# Mutational analysis of a minibinder against a MerR family regulator

The target, a MerR family transcriptional regulator from Bacillales, has the sequence: MNNYKIEEVSKECGLTKRTIRYYEELGLLFPPERSEGGYRLYSDKHIERLKQITNARDVLGVSLQEIQEFVTMSEEFMSMRQGIRETEDRAAKLKKIEDLEENIIKQRQLINQKLEKLMDFRNHIDELNQRVQEAKTKYQS

The starting design, an 83-residue minibinder, has the sequence: SSSDDVKTAALSNFLLAAVLVFEKHARKNIRRLRETGSPVAAQSVRQLLRHIRQIAPTLVPENKREAEEILRELEREFREAMQ

Structure prediction before any mutation:
């Protein structure tokens, strides 16, 4: 279904209308179509994108700037893929595939560094919580 | 349009990478749960499963299938560890 008004999107995604428009301003959310009456009409793709952004922010704790950086690296990846498709010489194509592989490795390293740091901190907090629960049991009896 | 599809795929790939990290740590806590019976380990697994469940529906079809398989396996392992 491609006919959601901003109020429906706001309710479905748990975001304010201001936030949805801000994501559009930043280029993280592509602009919606317009109705004959001039209203913004959002699609299932818009809702999917907004939920992706929300998951990145709320679940992973990454900033909007970090999301934009990851999106940029992935856009470069897609441009390199297109360059490979347009290359006919087999040796040149192989070289470009090797360059693409290096881009993927770099993207994975950056993502893993960010996420592993967050999980290490969470693991530390979980260890502290375990010690607190053990202490409570010890001194309650 | 096609730029939008690239951004959708990019976000999906980023979120799938997060699912893989959550899977790793969920399994670590399932082992801890089996070895110690720790309620904190069980709660950590529940939180990581919730994160994966929240992310999976927003992924592009191939990534969604992979996240759903990960979730099914983790849920089975968690149930076994709780017996």
């Amino acid at each position: 279904m491609n006919n959601y008004k901003i109020e429906e999107v706001s309710k479905e995604c748990g975001l304010t209308k201001r936030t949805i428009r801000y994501y559009e301003e930043l280029g993280l959310l592509f602009p919606p179509e317009r109705s004959e009456g001039g209203y913004r009409l959002y699609s299932d793709k818009h809702i999917e994108r907004l939920k992706q952004i929300t998951n990145a922010r709320d679940v992973l704790g990454v900033s909007l700037q970090e999301i934009q950086e990851f999106v940029t690296m992935s856009e470069e990846f897609m441009s390199m893929r297109q360059g490979i498709r347009e290359t006919e010489d087999r040796a040149a194509k192989l070289k470009k595939i090797e360059d693409l592989e290096e881009n993927i490795i770099k993207q994975r390293q950056l993502i893993n560094q960010k996420l592993e740091k967050l999980m290490d901190f969470r693991n530390h907090i979980d260890e502290l919580n375990q010690r607190v629960q053990e202490a409570k049991t010890k001194y309650q009896s | 349009s096609s730029s939008d599809d690239v951004k959708t795929a990019a976000l999906s790939n980023f979120l799938l990478a997060a699912v893989l990290v959550f899977e790793k740590h969920a399994r670590k806590n399932i082992r801890r749960l089996r070895e110690t019976g720790s309620p904190v380990a069980a709660q950590s697994v529940r939180q990581l499963l919730r994160h994966i469940r929240q992310i999976a529906p927003t992924l592009v079809p191939e990534n969604k299938r992979e996240a759903e398989e990960i979730l099914r396996e983790l849920e089975r392992e968690f149930r076994e560890a709780m017996q």

The site is largely helical. Its hydrophobic centre includes target Ala56, Val59, Leu60, Phe70, Val71 and Ile111. Target Arg49, Gln52 and Asn55 form one polar border, while Glu116, Arg122 and Asp126 form another near Met119. The binder lays its first helix across the centre and reaches the borders with both its first and second helices.

All structures, and all effects of mutations on binding, are computed rather than measured. Each mutant is built on, and compared with, the best design so far, called the template.

## 1. I55Q

Under I55Q, the interface with the target is predicted to become weaker. Ile55, in the binder's second helix, rests against target Asn55, whereas the mutant cannot be placed reliably. Although glutamine could hydrogen-bond to asparagine, a nonpolar side chain appears to suit this position better.

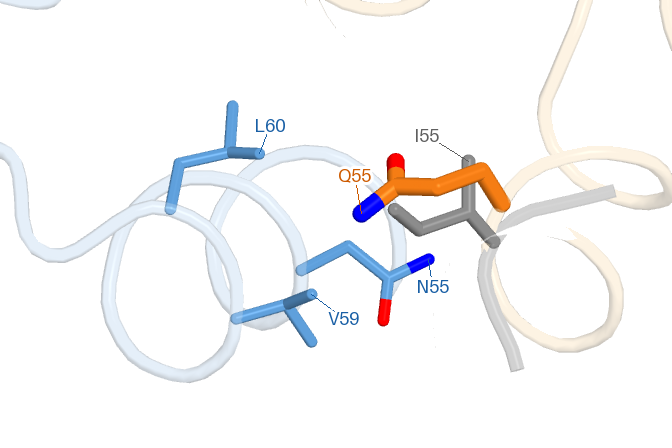
I55Q beside target Asn55, Val59 and Leu60, with the old side chain gray, the new one orange and target residues blue. These views use one predicted model apiece and draw its polar contacts as dashes; the description keeps to bonds found in a majority of the models.

## 2. L48N+V60K

By the model's reckoning, L48N+V60K binds about as well as the template, which is retained. Binder residue 48 exchanges packing against target Met119 for a hydrogen bond to target Arg122, possibly an even trade. Binder residue 60, in a loop, makes no lasting target contact as either valine or lysine.

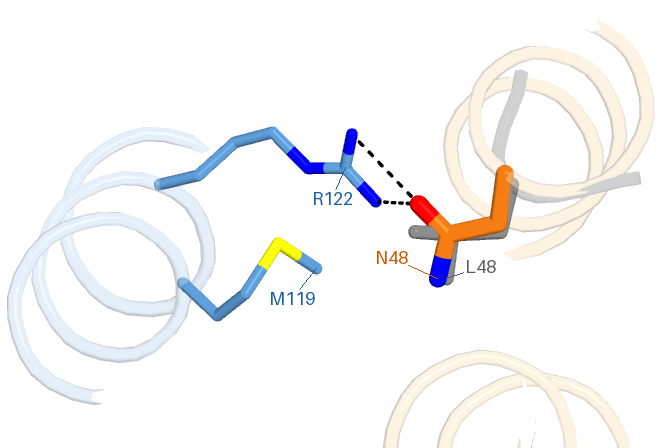
L48N with target Met119 and Arg122.

## 3. T58S

When T58S is introduced, the modelled complex is tighter, and this mutant becomes the template. Like threonine, binder Ser58 lies against target Lys51 and Gln52, with a backbone hydrogen bond to Gln52 and a hydrogen bond to Asn55. Serine keeps the hydroxyl and sheds a methyl group, but the unchanged contacts do not explain the gain.

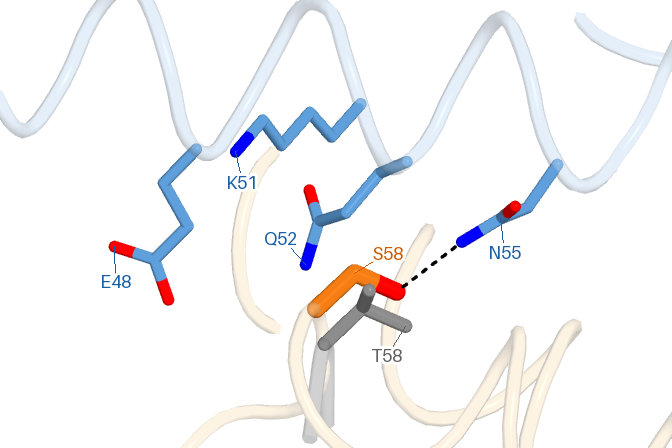
T58S among target Glu48, Lys51, Gln52 and Asn55.

## 4. F14Y+L48M

Under F14Y+L48M, the interface is expected to weaken. Binder Tyr14 keeps the phenylalanine's contacts with target Leu60, Val62 and Phe70, but meets Ile111 instead of Ala56. Binder Met48 loses target Met119 and only grazes Arg122. Placing a hydroxyl among hydrophobic residues may be costly, although neither mutation is tested alone.

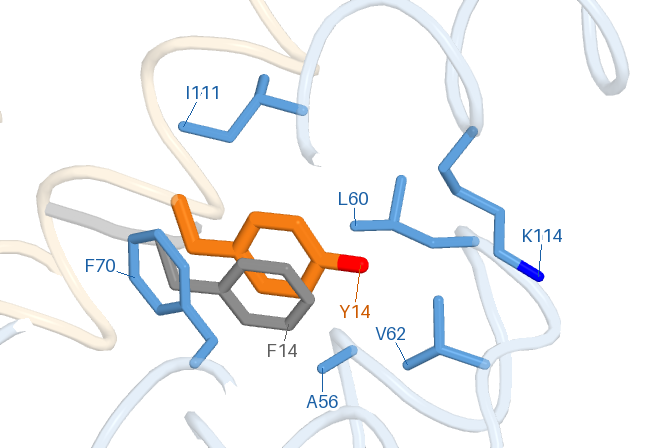
F14Y with target Ala56, Leu60, Val62, Phe70 and Ile111.

## 5. A9W+S58Q

The model rates A9W+S58Q a weaker binder than the template. Binder Ala9 brushes target Met78, whereas tryptophan finds no stable partner. Binder Gln58 loses the packing against target Gln52 and the hydrogen bond to Asn55, perhaps because it is too long to replace serine. Elsewhere, binder Ala10 and Ala17 gain packing, but the losses include the salt bridge from binder Asp5 to target Lys45.

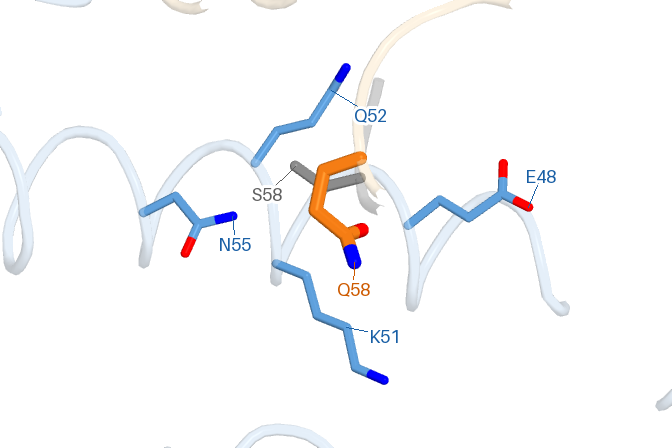
S58Q beside target Lys51, Gln52 and Asn55.

## 6. D5R+A18K

When D5R+A18K is introduced, the predicted complex is far weaker, with no dependable binding geometry. In the template, binder Asp5 pairs with target Lys45, and binder Ala18 sits against target Leu60. Arginine would bring like charges together, and lysine would push a charge into the hydrophobic centre. Either could account for the loss.

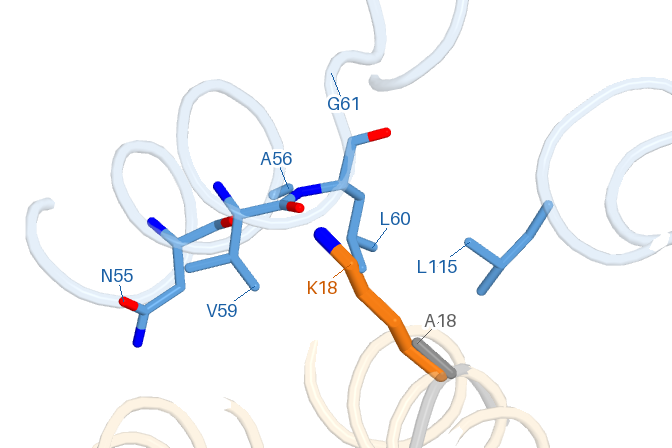
A18K laid onto the template's pose, near target Ala56, Val59, Leu60 and Leu115.

## 7. V6I+I55E

Under V6I+I55E, the computed interface becomes far weaker, and the binder's placement is uncertain. Template Val6 contacts target Glu75 and Met78, while template Ile55 contacts target Asn55 and Val59. V6I is conservative, so the charge introduced beside Val59 is the likelier cause, in keeping with the result for I55Q.

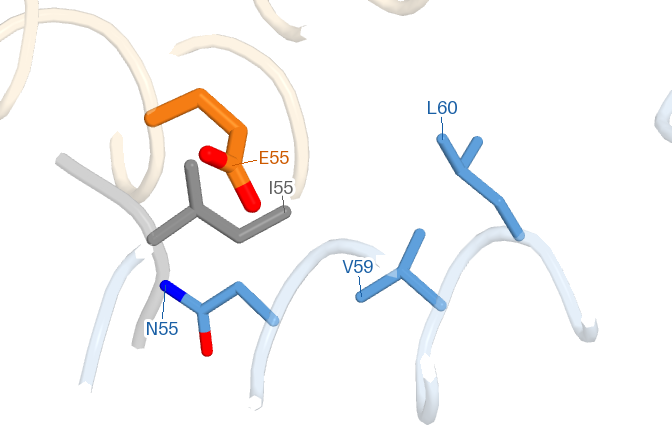
I55E with target Asn55, Val59 and Leu60.

## 8. N13T

By the model's reckoning, N13T is about as good a binder as the template, and it is not carried forward. Binder Asn13 only skims target Met78, and threonine makes no persistent contact, so there seems little to lose here.

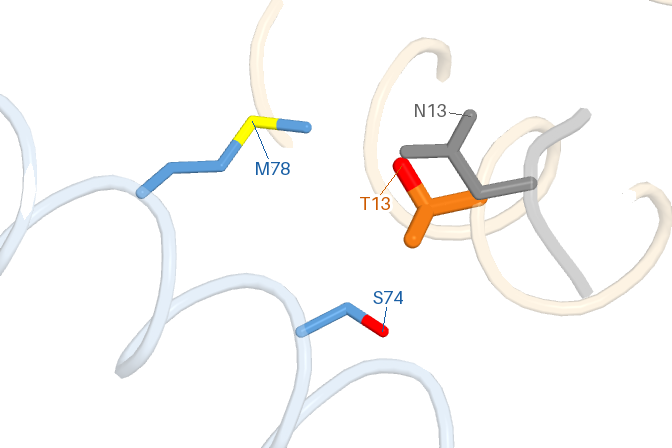
N13T near target Ser74 and Met78.

## 9. A18Y+H25Y

With A18Y+H25Y, the complex is predicted to be far weaker, and no reliable arrangement emerges. Template His25 hydrogen-bonds to target Glu116 and Asn123 and leans on Met119, a geometry that tyrosine may not reproduce. At binder position 18, tyrosine could crowd target Leu60. Both bulky replacements of Ala18 accompany large losses, though neither is isolated.

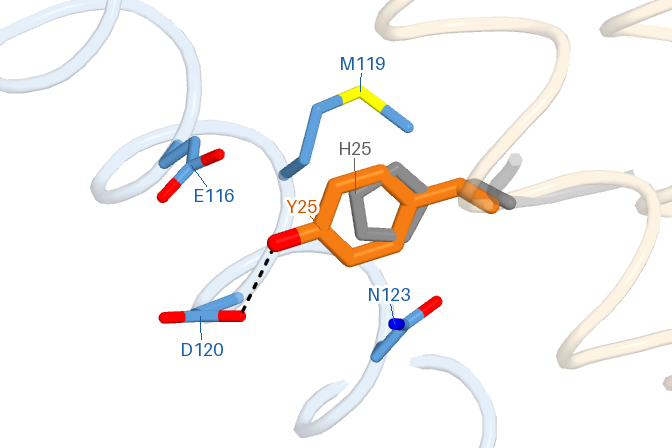
H25Y among target Glu116, Met119, Asp120 and Asn123.

## 10. D4V

Under D4V, the modelled interface is neither appreciably stronger nor weaker, and the template stands. Binder Val4 preserves the packing against target Phe30 and the backbone hydrogen bond to Arg49, suggesting that neither needs a carboxylate. An added contact between binder Ala17 and target Ile111 brings no evident benefit.

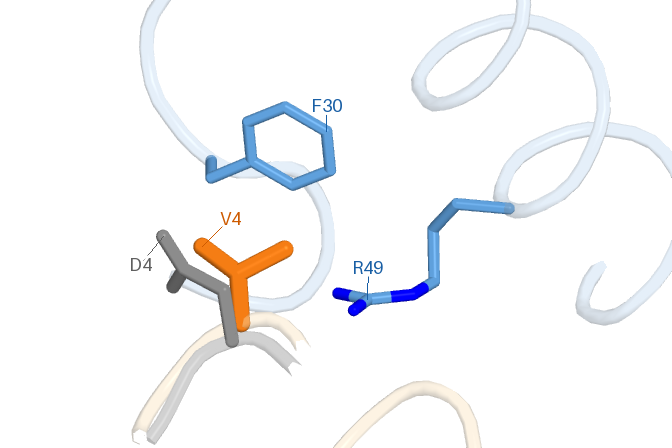
D4V beside target Phe30 and Arg49.

## 11. K7M+L11H

The model makes K7M+L11H a far weaker binder than the template and cannot position it with confidence. Template Lys7 hydrogen-bonds to the backbone of target Gly27 and lies along Val71 and Glu75. Template Leu11 fits against target Arg49, Gln52 and Val71. Methionine cannot donate that hydrogen bond, and histidine puts a polar ring where an aliphatic group packed, so both may contribute.

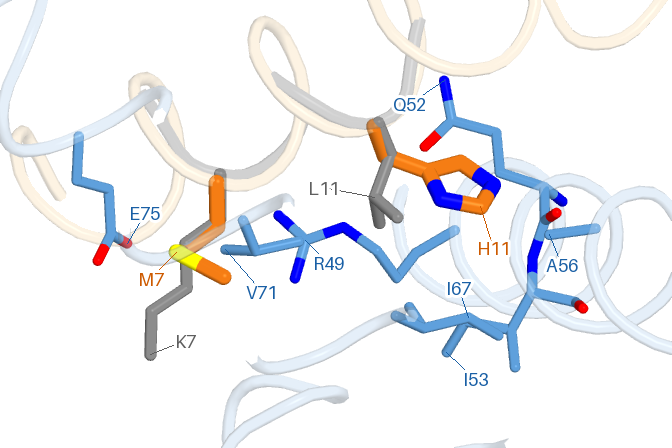
K7M+L11H laid onto the template's pose, with target Arg49, Gln52, Val71 and Glu75.

## 12. F22V+S44L

When F22V+S44L is introduced, the computed complex is weaker. Binder Phe22 spans target Val59, Leu60 and Met119, which valine seems too short to reach. Binder Leu44 replaces a hydrogen bond to target Asp126 with packing against Asn123 and Asp126, and binder Val40 loses its contact with that aspartate. The costs of lost hydrophobic coverage and lost polar pairing cannot be separated.

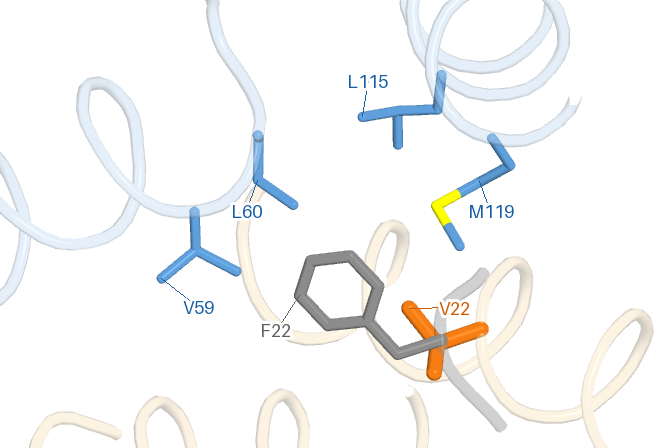
F22V with target Val59, Leu60, Leu115 and Met119.

## 13. L11A+S12Q

Under L11A+S12Q, the interface is predicted to become far weaker, leaving the binding mode unresolved. Alanine removes most of the side chain that meets target Arg49, Gln52 and Val71, whereas binder Ser12 has only marginal contact with target Gln52. Together with mutant 11, this suggests that binder Leu11 is an anchor, although the added glutamine could also interfere.

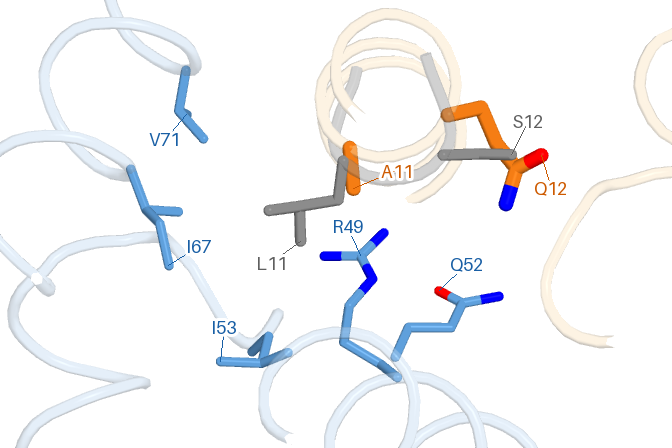
L11A+S12Q near target Arg49, Gln52, Ile53, Ile67 and Val71.

## 14. L15N+S58L

By the model's reckoning, L15N+S58L is a far weaker binder, with no well-defined position on the target. Template Leu15 covers target Gln52, Asn55 and Ala56, and template Ser58 hydrogen-bonds to the same stretch. Removing nonpolar surface at one position and a hydroxyl at the other plausibly undermines their shared hold on this helix.

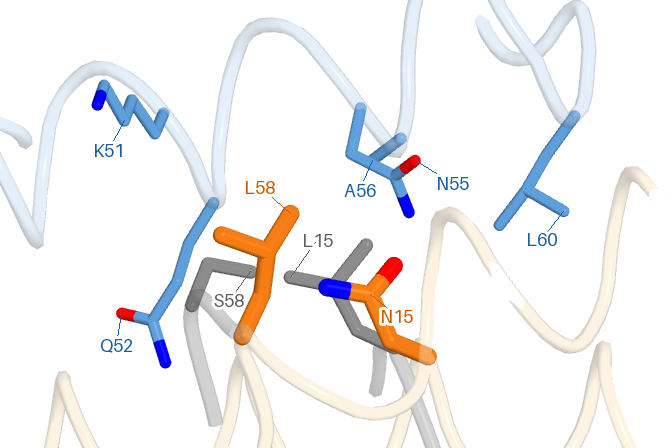
L15N+S58L with target Lys51, Gln52, Asn55 and Ala56.

## 15. L15I+K28Q

When L15I+K28Q is introduced, the modelled complex is weaker. Binder Ile15 retains target Gln52 but loses Asn55 and Ala56, while binder residue 28 remains at the fringe of target Asn123. Binder Thr8 also loses its backbone hydrogen bond to target Gln52, and binder Ser58 its packing against target Lys51. Leucine's shape therefore seems to matter, since isoleucine is similarly hydrophobic but branches nearer the backbone.

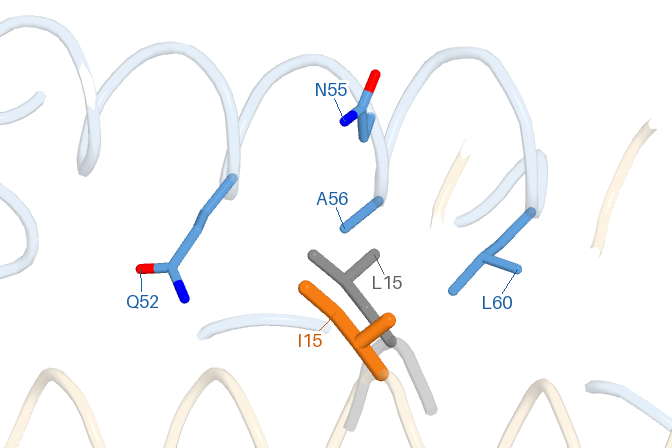
L15I beside target Gln52, Asn55, Ala56 and Leu60.

## 16. F14L+H51N

Under F14L+H51N, the interface is expected to become stronger, and both mutations enter the template. Binder Leu14 keeps target Leu60 and Phe70 and exchanges Ala56 and Val62 for Ile111. Binder Asn51 contacts target Val59, as histidine does. Binder Ala10 gains target Val71, while binder Asp5, Phe22 and Ile55 lose target Lys45, Leu60 and Asn55, respectively. Leucine may fit the hydrophobic centre more easily than a ring, but the gain cannot be assigned to either mutation.

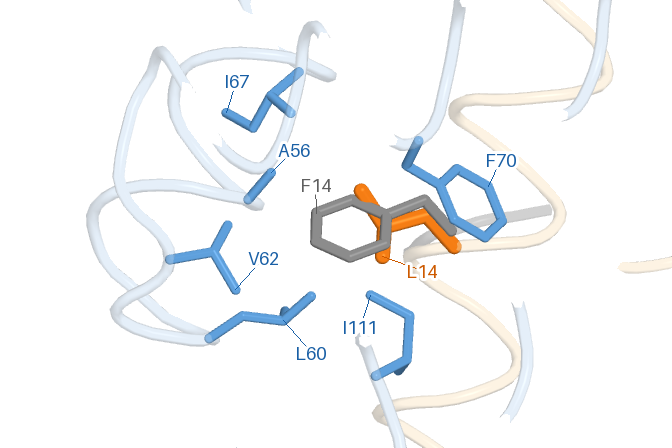
F14L among target Ala56, Leu60, Val62, Phe70 and Ile111.

## 17. A9L+L20P

The model rates A9L+L20P a stronger binder than the template, and both mutations are kept. Binder Leu9 makes glancing contact with target Met78, while binder residue 20 has no consistent target partner before or after. Binder Ile55 regains target Asn55, and binder Val40 loses target Gln130. These small shifts do not readily explain the gain, particularly as proline usually destabilises a helix.

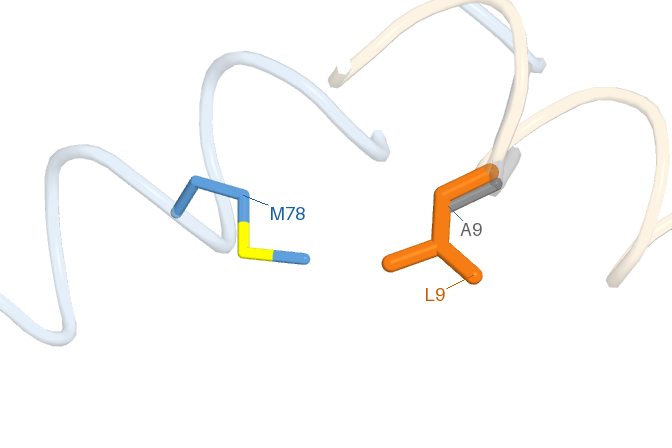
A9L beside target Met78.

## The final design and the preferences of the site

The best design, A9L+F14L+L20P+H51N+T58S, has a confidently modelled interface and is predicted to bind far better than the starting design. Its sequence is: SSSDDVKTLALSNLLLAAVPVFEKHARKNIRRLRETGSPVAAQSVRQLLRNIRQIAPSLVPENKREAEEILRELEREFREAMQ

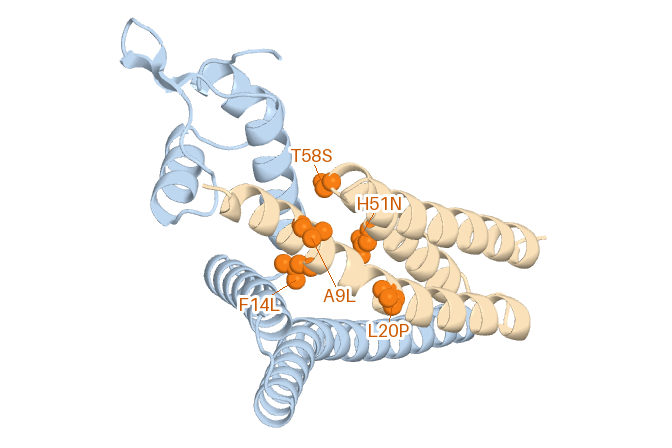
The final complex, with the target pale blue, the binder pale orange and side chains that differ from the start as orange spheres.

The predictions favor a closely fitted nonpolar face on the binder's first helix. Leu11, Leu14 and Leu15, a small Ala18 and a large Phe22 together cover target Ala56, Val59, Leu60, Phe70, Val71 and Ile111. On the second helix, they favor a nonpolar Ile55 and a small, hydroxyl-bearing Ser58 beside target Asn55. Only these last two preferences rest on single mutations, and the others are inferred from pairs.

Around this core, the favored design keeps complementary polar groups. In the final model, binder Asp5 again pairs with target Lys45, binder Lys7 with target Glu75, binder Lys24 and His25 with target Glu116, and binder Ser44 with target Asp126. Binder positions 4, 13 and 60 appear more tolerant. The predictions argue against polar side chains at binder positions 11, 15 and 55, truncation at 11 or 22, early branching at 15, bulk at 18 or 58, and a positive charge facing target Lys45.